# Shaping a nanobody against the protease Prp

The target was Prp from Peptoniphilus, a ribosomal processing cysteine protease, though the chain used may be just one domain of it. The site spanned a helical face together with the strands and loops beside it.

Target sequence: MTEIVFFSSNNIFLGFEAKGHAYADNDSEEIVCAGISALTQTFYFSLLELLNFDESDIYDKQTDGYLMIRVNRKLADNEKVQLLFNSLKLGLDLIRMQFSENLKIEIQEVQND

Starting nanobody (VHH): QVQLQESGGGLVQPGGSLRLSCAASGLTISNNVVSWYRQAPGKERELVATTLGDDSYLQYADSVKGRFTISRDNAKNTVSLQMNSLKPEDTAVYYCNLFELGPFRFPKYWGQGTQVTVSS

The predicted pose of the binder on its target:
């Protein structure tokens, strides 16, 4: 089971957190893990390569089976950044619809500041 | 341990050329995301060029497109930046950056930078 939480404030996505196993135990978990990795990496590199953010503008924490990405509100409050967040969530929702026992997605409201 | 070492910087006249090189040790560049960044005094660091493993994706900043070429030499485990038609606004410290791709992880590595100065 991989659990993904999107951080939101006043309908602006600010980041996400993904928790899962470091190793897949079966074919379904392996497929879901590969899909999540592709989508989250595409999101991160889109900020750098397509929107020209510096890596220091993006807070990330990465350990075995854990990924967290966060962007400050001024940078996140941007039409293109929000499109990337919504595209990421759409892709994850499509995976969850096919692999509901392997992926859980939530949105958590966070305080502004 | 992963290490990136830039070389090839220096002083050059406007319209001149330089070739930067980034040598990697501790991993292979062919399967990872390798980029050149630059930072001018008093400016934010900016992306210059990116290559993916097989060069099927090449990205350049608009300010350098047509003048700079990123390339790889997998046998030497190096990435190069050929800089032609240099302008004073290209003056900056140039950094090699590498992202190692893996499940849930893409750890990043930076070189220490090499100075490029374009001045008459």
């Amino acid at each position: 089971m991989t659990e993904i939480v999107f951080f939101s404030s006043n309908n602006i996505f600010l980041g996400f957190e993904a928790k899962g196993h470091a190793y897949a135990d079966n074919d379904s978990e392996e497929i879901v893990c590969a899909g999540i990795s592709a989508l989250t990496q595409t999101f991160y590199f889109s900020l750098l390569e397509l929107l020209n953010f510096d890596e220091s503008d993006i807070y990330d924490k990465q350990t075995d089976g854990y990924l967290m990405i966060r962007v400050n509100r001024k940078l996140a409050d941007n039409e293109k950044v929000q499109l990337l967040f919504n595209s990421l969530k759409l892709g994850l929702d499509l995976i969850r619809m096919q692999f509901s026992e392997n992926l859980k997605i939530e949105i958590q409201e966070v305080q502004n500041d | 341990q992963v290490q990136l070492q830039e070389s090839g910087g220096g002083l050059v006249q406007p319209g001149g050329s330089l070739r930067l090189s980034c040598a990697a040790s501790g991993l292979t560049i062919s399967n990872n995301v390798v980029s050149w960044y630059r930072q001018a005094p008093g400016k934010e660091r900016e992306l210059v060029a990116t290559t993916l493993g097989d060069d099927s994706y090449l990205q350049y900043a608009d300010s350098v497109k047509g003048r700079f070429t990123i390339s790889r030499d997998n046998a030497k485990n190096t990435v190069s930046l050929q800089m032609n038609s240099l302008k004073p606004e290209d003056t900056a410290v140039y950094y090699c950056n590498l992202f190692e791709l893996g499940p849930f992880r893409f750890p990043k590595y930076w070189g220490q930078g090499t100075q490029v100065t374009v001045s008459s």

Numbering runs sequentially along each chain and follows no antibody scheme. All structures and effects on binding were computational judgments from a model of the interface, and none was measured. Each variant was built on and compared with the template, meaning the best design up to that point. Swaps always refer to the binder, whose three variable loops are CDR1, CDR2 and CDR3.

## CDR3 and the helical face

In this model, F106K in CDR3 appeared to leave the binder worse at binding the target. F106 had packed against the target's Q41, Y44, Q62 and L67, with a backbone hydrogen bond to Q62. With lysine, the model found no dependable placement for the binder. A flexible, charged chain was probably a poor substitute for a flat ring between helix and strand. The template stayed.

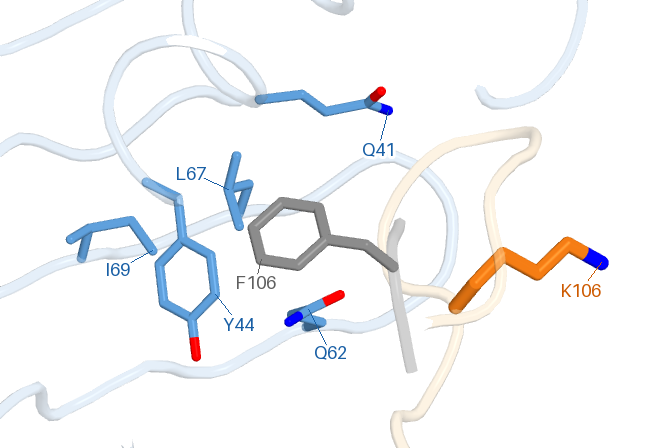
F106K laid onto the earlier design's pose, with the old side chain gray, the new one orange, and the target's Q41, Y44, Q62, L67 and I69 blue. The close-ups each come from a single predicted structure, whose polar contacts are dashed; a bond that most other predictions lack is treated as absent in the text.

Introducing F99S, also in CDR3, was predicted to lower binding. F99 had rested on the target's Y44, F45 and L48, a hydrophobic patch on the helix. Serine is small and polar and could presumably cover little of that surface. The complex became uncertain, and the swap was dropped.

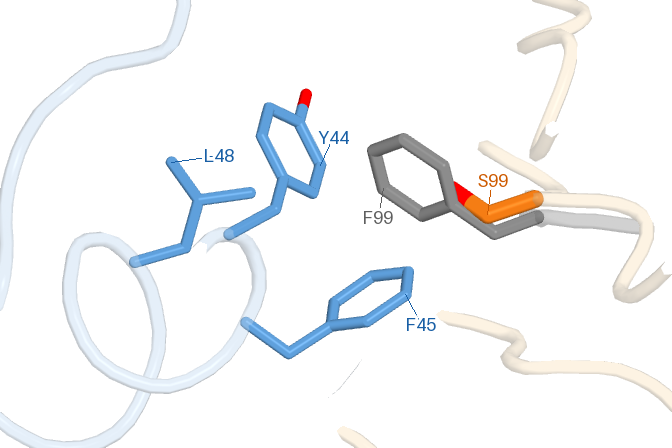
F99S beside the target's Y44, F45 and L48.

The F99Y variant's affinity was estimated to be higher than the template's. Tyrosine kept the packing on the target's Y44, F45 and L48 and added a hydrogen bond to Y44. The likely advantage was that it supplied a polar group without giving up the ring. This variant became the template.

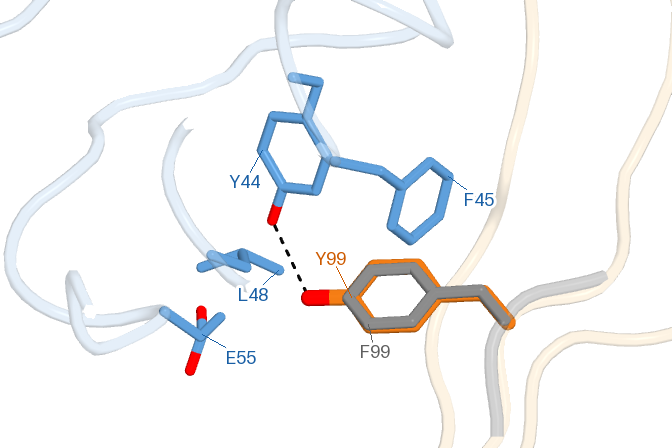
F99Y with the target's Y44, F45, L48 and E55.

## The CDR3 tip and its flanks

Together, S35E in CDR1 and L101R and P103V in CDR3 appeared in the model to weaken binding. L101 had packed on the target's F45, while S35 only grazed its E49, and P103 its A22, C33 and S37. The variant could not be positioned reliably. Glutamate near an acid, arginine in place of a hydrophobic contact and the loss of a rigid proline were all plausible costs, but they could not be separated. None was kept.

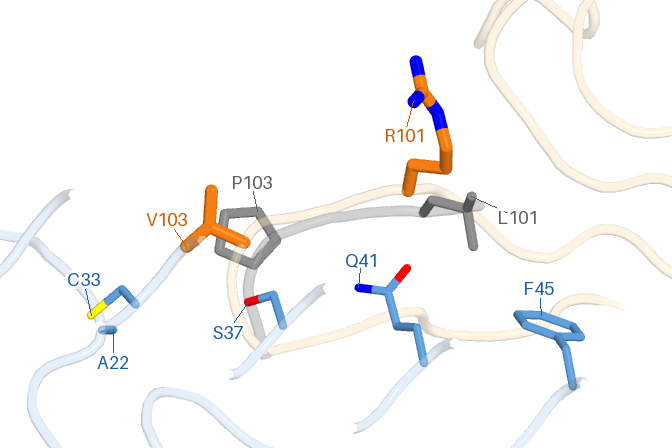
P103V and L101R near the target's A22, C33, S37, Q41 and F45.

Introducing P103T and R105K in CDR3 was expected to reduce binding. Threonine, like proline, made only glancing contact with the target's C33 and S37. K105 formed a salt bridge with the target's D64, whereas R105 in this template had merely brushed Q41, Q62 and T63. Elsewhere, the binder's F104 lost its packing on the target's C33 and gained some on G65, and the binder's W110 gained a hydrogen bond to E55.

These contacts did not clearly explain the result, but they showed that a new salt bridge need not improve a design. The template was unchanged.

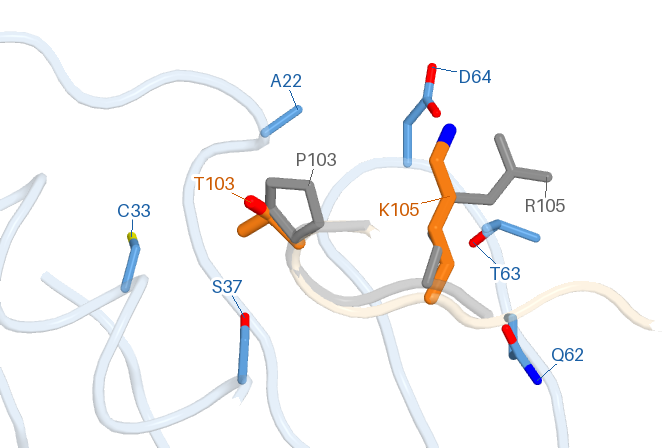
R105K and P103T with the target's A22, C33, S37, Q62, T63 and D64.

For the CDR3 variant combining Y99R, F106L and K108R, affinity was estimated to be far below the template's. The model no longer settled on a bound arrangement. Arginine preserved the charge with which K108 had paired with the target's E55 and D60, but the other swaps removed both rings that had packed on the target's Y44. Their loss was the likelier cause, though no swap was isolated. The set was discarded.

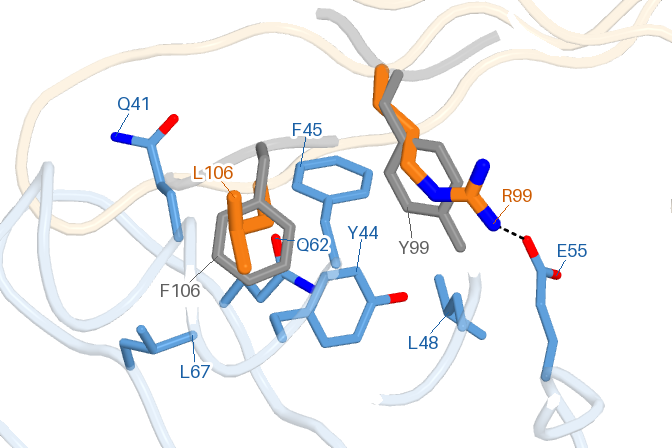
F106L and Y99R among the target's Q41, Y44, F45, L48, E55, Q62 and L67.

In this model, G102R, F104Y and K108R in CDR3 appeared to leave the binder better at binding the target. R102 kept glycine's backbone hydrogen bond to the target's Q41, a bond that needs no particular side chain. Y104 retained the packing on the target's C33 and I36 and the backbone bond to S37, and it hydrogen-bonded to T2, against which phenylalanine had only packed. R108 maintained the salt bridges to the target's E55 and D60, although it lacked lysine's packing on E55.

The binder's Y99 and W110 also gained hydrogen bonds to the target's E55, and its F106 picked up packing on the target's F45. No single swap could take the credit, and all three entered the template.

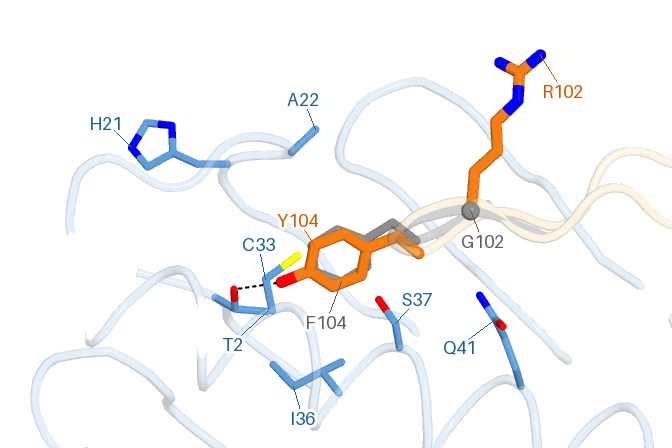
F104Y and G102R with the target's T2, H21, A22, C33, I36, S37 and Q41.

## Position 99 and the surrounding loops

Introducing Y99W and P103E was predicted to lower binding sharply. Y99 had been packing on the target's hydrophobic patch and hydrogen-bonding to its Y44 and E55, while P103 lay lightly against its C33 and S37. The variant's position on the target was unresolved. Tryptophan may have been too bulky, or glutamate may have disturbed the loop tip. Neither was retained.

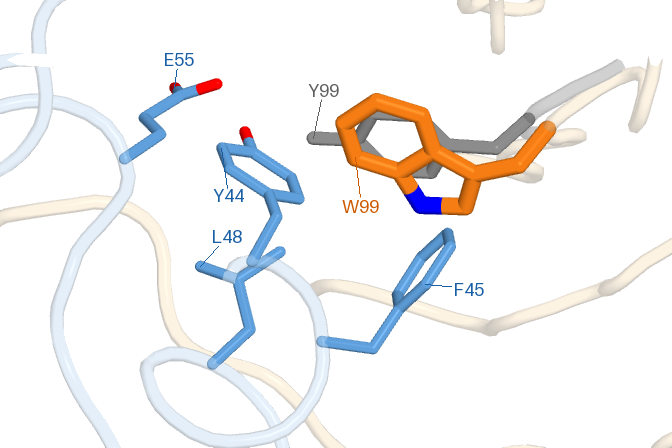
Y99W beside the target's Y44, F45, L48 and E55.

The variant pairing Y57N in CDR2 with Y99V had a much lower estimated affinity than the template, and it was set aside. Y57 had only skimmed the target's E49 and L50, so suspicion fell mainly on valine, which lacks both the reach and the hydroxyl of Y99. With no trustworthy model of the complex, that remained an inference.

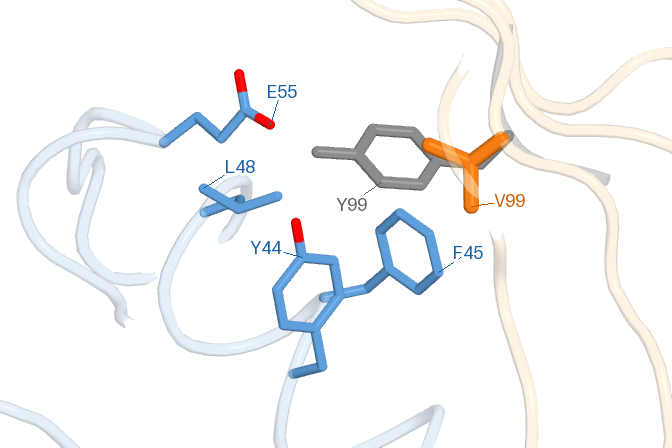
Y99V near the target's Y44, F45, L48 and E55.

Y99D with L101V appeared in this model to leave the binder far worse at binding, and no convincing placement emerged. Both original side chains had packed on the target's F45. Aspartate would bring negative charge to a hydrophobic patch near the target's E55, and valine would shorten the neighboring contact. Either could have hurt, and the template stood.

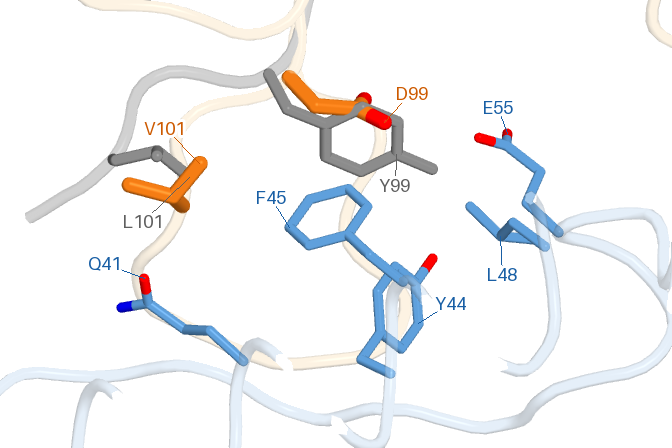
Y99D and L101V laid onto the earlier design's pose, with the target's Q41, Y44, F45, L48 and E55.

Introducing Y99I alone was predicted to cause a large drop in binding, again leaving the complex ill defined. Isoleucine is hydrophobic, but its branched chain offers neither a flat face for the target's Y44, F45 and L48 nor hydrogen bonds to Y44 and E55. Since phenylalanine had supported a bound arrangement without a hydroxyl, ring shape probably mattered beyond simple greasiness. Y99 stayed.

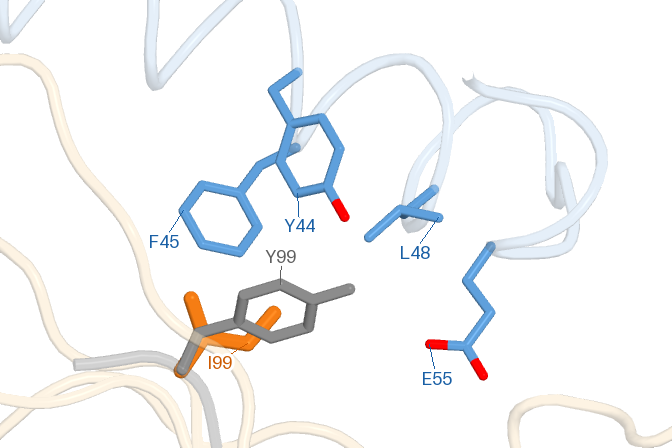
Y99I with the target's Y44, F45, L48 and E55.

Affinity for the Y57A, Y99W and R105D variant was estimated to be far lower than the template's. The swaps removed Y57's light contact with the target's E49 and L50, enlarged the ring at 99, and put an acid where R105 had packed on the target's T63, next to the acidic D64. The model could not dock this binder with confidence, and it was not kept. Tryptophan had now accompanied two large predicted losses, but always with other swaps.

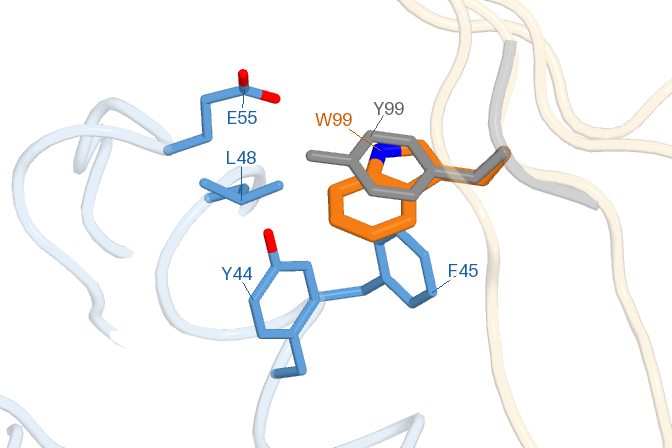
Y99W laid onto the earlier design's pose, beside the target's Y44, F45, L48 and E55.

## CDR2 and the edges of CDR3

In this model, Y57F in CDR2 and N97K at the base of CDR3 appeared to improve binding. F57 packed on the target's E49 and L50, which tyrosine had scarcely reached. K97 turned a marginal contact with the target's E55 into a salt bridge.

The framework paid a price. The binder's R45 lost its salt bridges to the target's D54 and E55, the binder's L47 came off the target's E49, and the binder's E44 ended up near the like-charged D54. The new loop contacts presumably outweighed these costs, and both swaps joined the template.

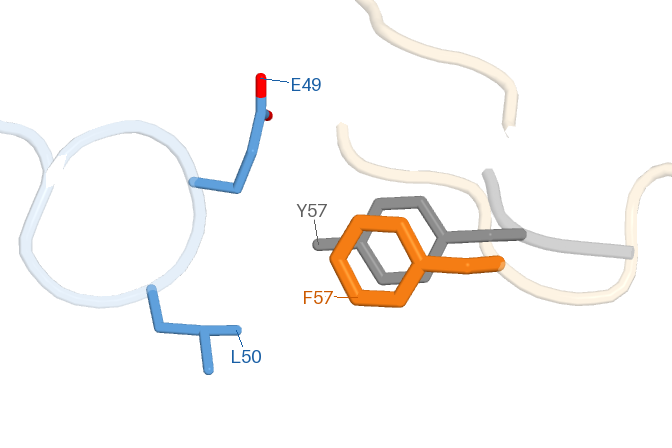
Y57F beside the target's E49 and L50.

Introducing P107W in CDR3 was expected to lower binding greatly. Proline had made only slight contact with the target's Q62, and tryptophan made no lasting contact at all. Its neighbors changed too: the binder's R105 stopped packing on the target's Q62 and T63, and its F106 on Q41. Proline restricts the backbone, so it may have been holding those neighbors in place. It was retained.

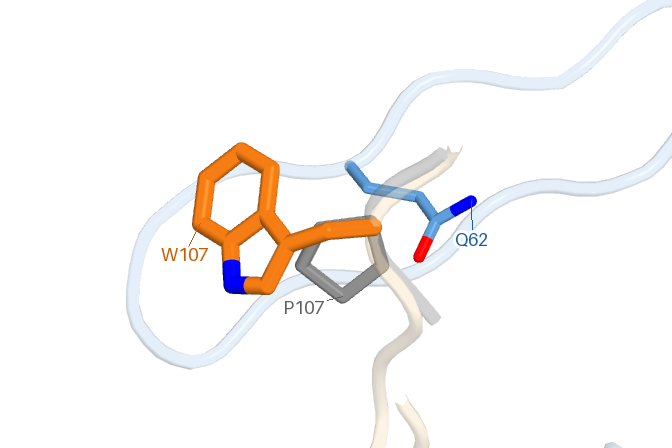
P107W near the target's Q62.

The variant combining L52A in CDR2 with P107W was estimated to have lower affinity than the template. Position 52 had no consistent target contact before or after, and W107 again found none. The binder's Q59 gained packing on the target's E49, but its F106 lost packing on Q41 and L67. This repeated disturbance of F106 supported a shaping role for proline. The pair was rejected.

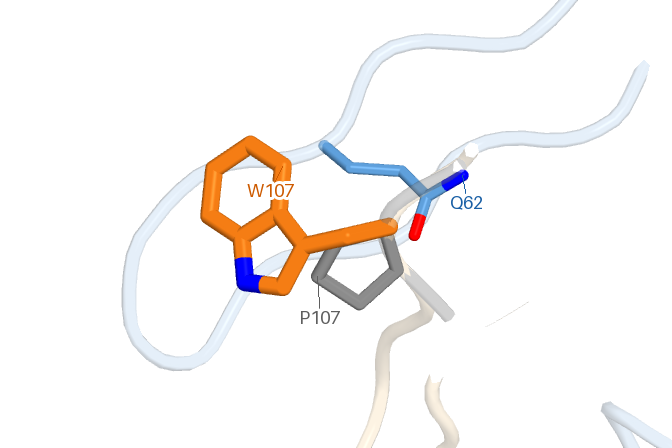
P107W with the target's Q62.

On its own, L52A appeared in the model to leave the binder better at binding the target. Neither leucine nor alanine held a steady contact, and the only gain was packing of the binder's R108 on the target's E55. The contacts did little to explain the effect, which was presumably indirect. The result did point to P107W as the liability in the preceding pair. A52 was carried forward.

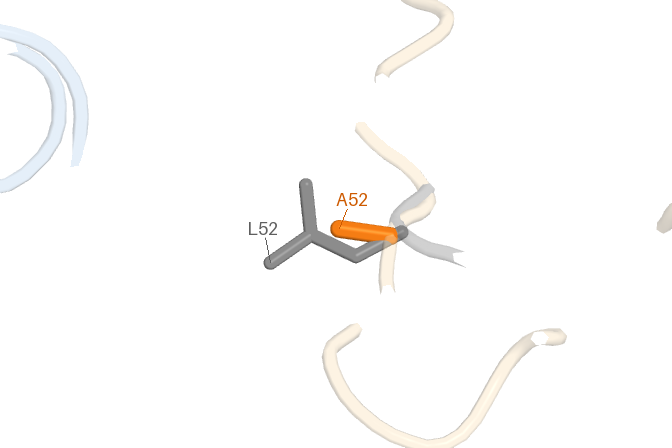
L52A, with no target residue close enough to be drawn.

Introducing F106M was predicted to lower binding. Methionine kept the packing on the target's Q41, Y44 and L67 and the backbone hydrogen bond to Q62, but it no longer packed on Q62. Unlike lysine, it preserved a defined complex, yet a flexible chain apparently filled this space less well than a ring. F106 remained.

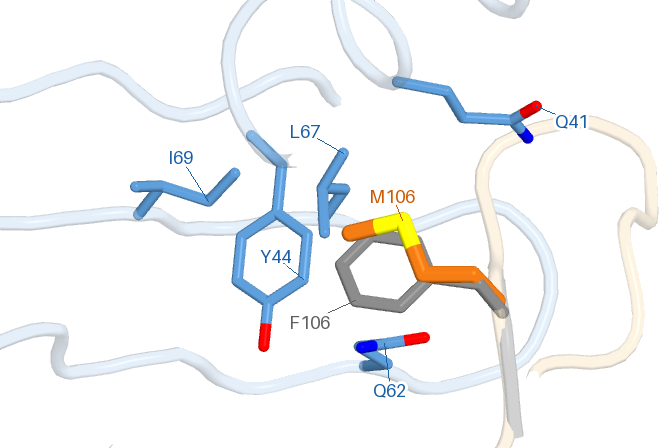
F106M among the target's Q41, Y44, Q62, L67 and I69.

## The interface as a whole

The best design carried L52A, Y57F, N97K, F99Y, G102R, F104Y and K108R. It was predicted to bind far better than the starting nanobody, with moderate confidence in the modelled interface.

Final sequence: QVQLQESGGGLVQPGGSLRLSCAASGLTISNNVVSWYRQAPGKERELVATTAGDDSFLQYADSVKGRFTISRDNAKNTVSLQMNSLKPEDTAVYYCKLYELRPYRFPRYWGQGTQVTVSS

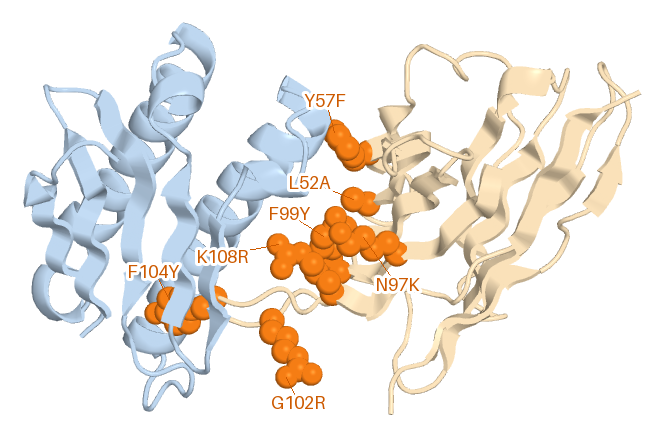
The final complex, with the target pale blue, the binder pale orange, and side chains that differ from the start as orange spheres.

The predictions favored an interface carried by CDR3 rings. Binder position 99 did best with tyrosine, which in the final model packed on the target's F45 and hydrogen-bonded to E55. Position 106 did best with phenylalanine, set among the target's Q41, Y44, Q62 and L67. Y104 lay against the target's C33 and I36 and bonded to T2, while the binder's V33 and L101 added hydrophobic cover on F45.

Around this core, the predictions favored positive side chains at binder positions 97 and 108, facing the target's E55 and, for 108, D60. They also favored F57 against the target's E49 and L50. These residues, like R102 and Y104, arrived in combinations, so their individual worth was less certain than that of Y99 or the small A52.

The predictions argued against non-aromatic side chains at binder positions 99 and 106, and against tryptophan in place of P107. More tentatively, they discouraged tryptophan at 99, replacing L101, P103 or R105, and bringing acidic side chains toward the target's own acids.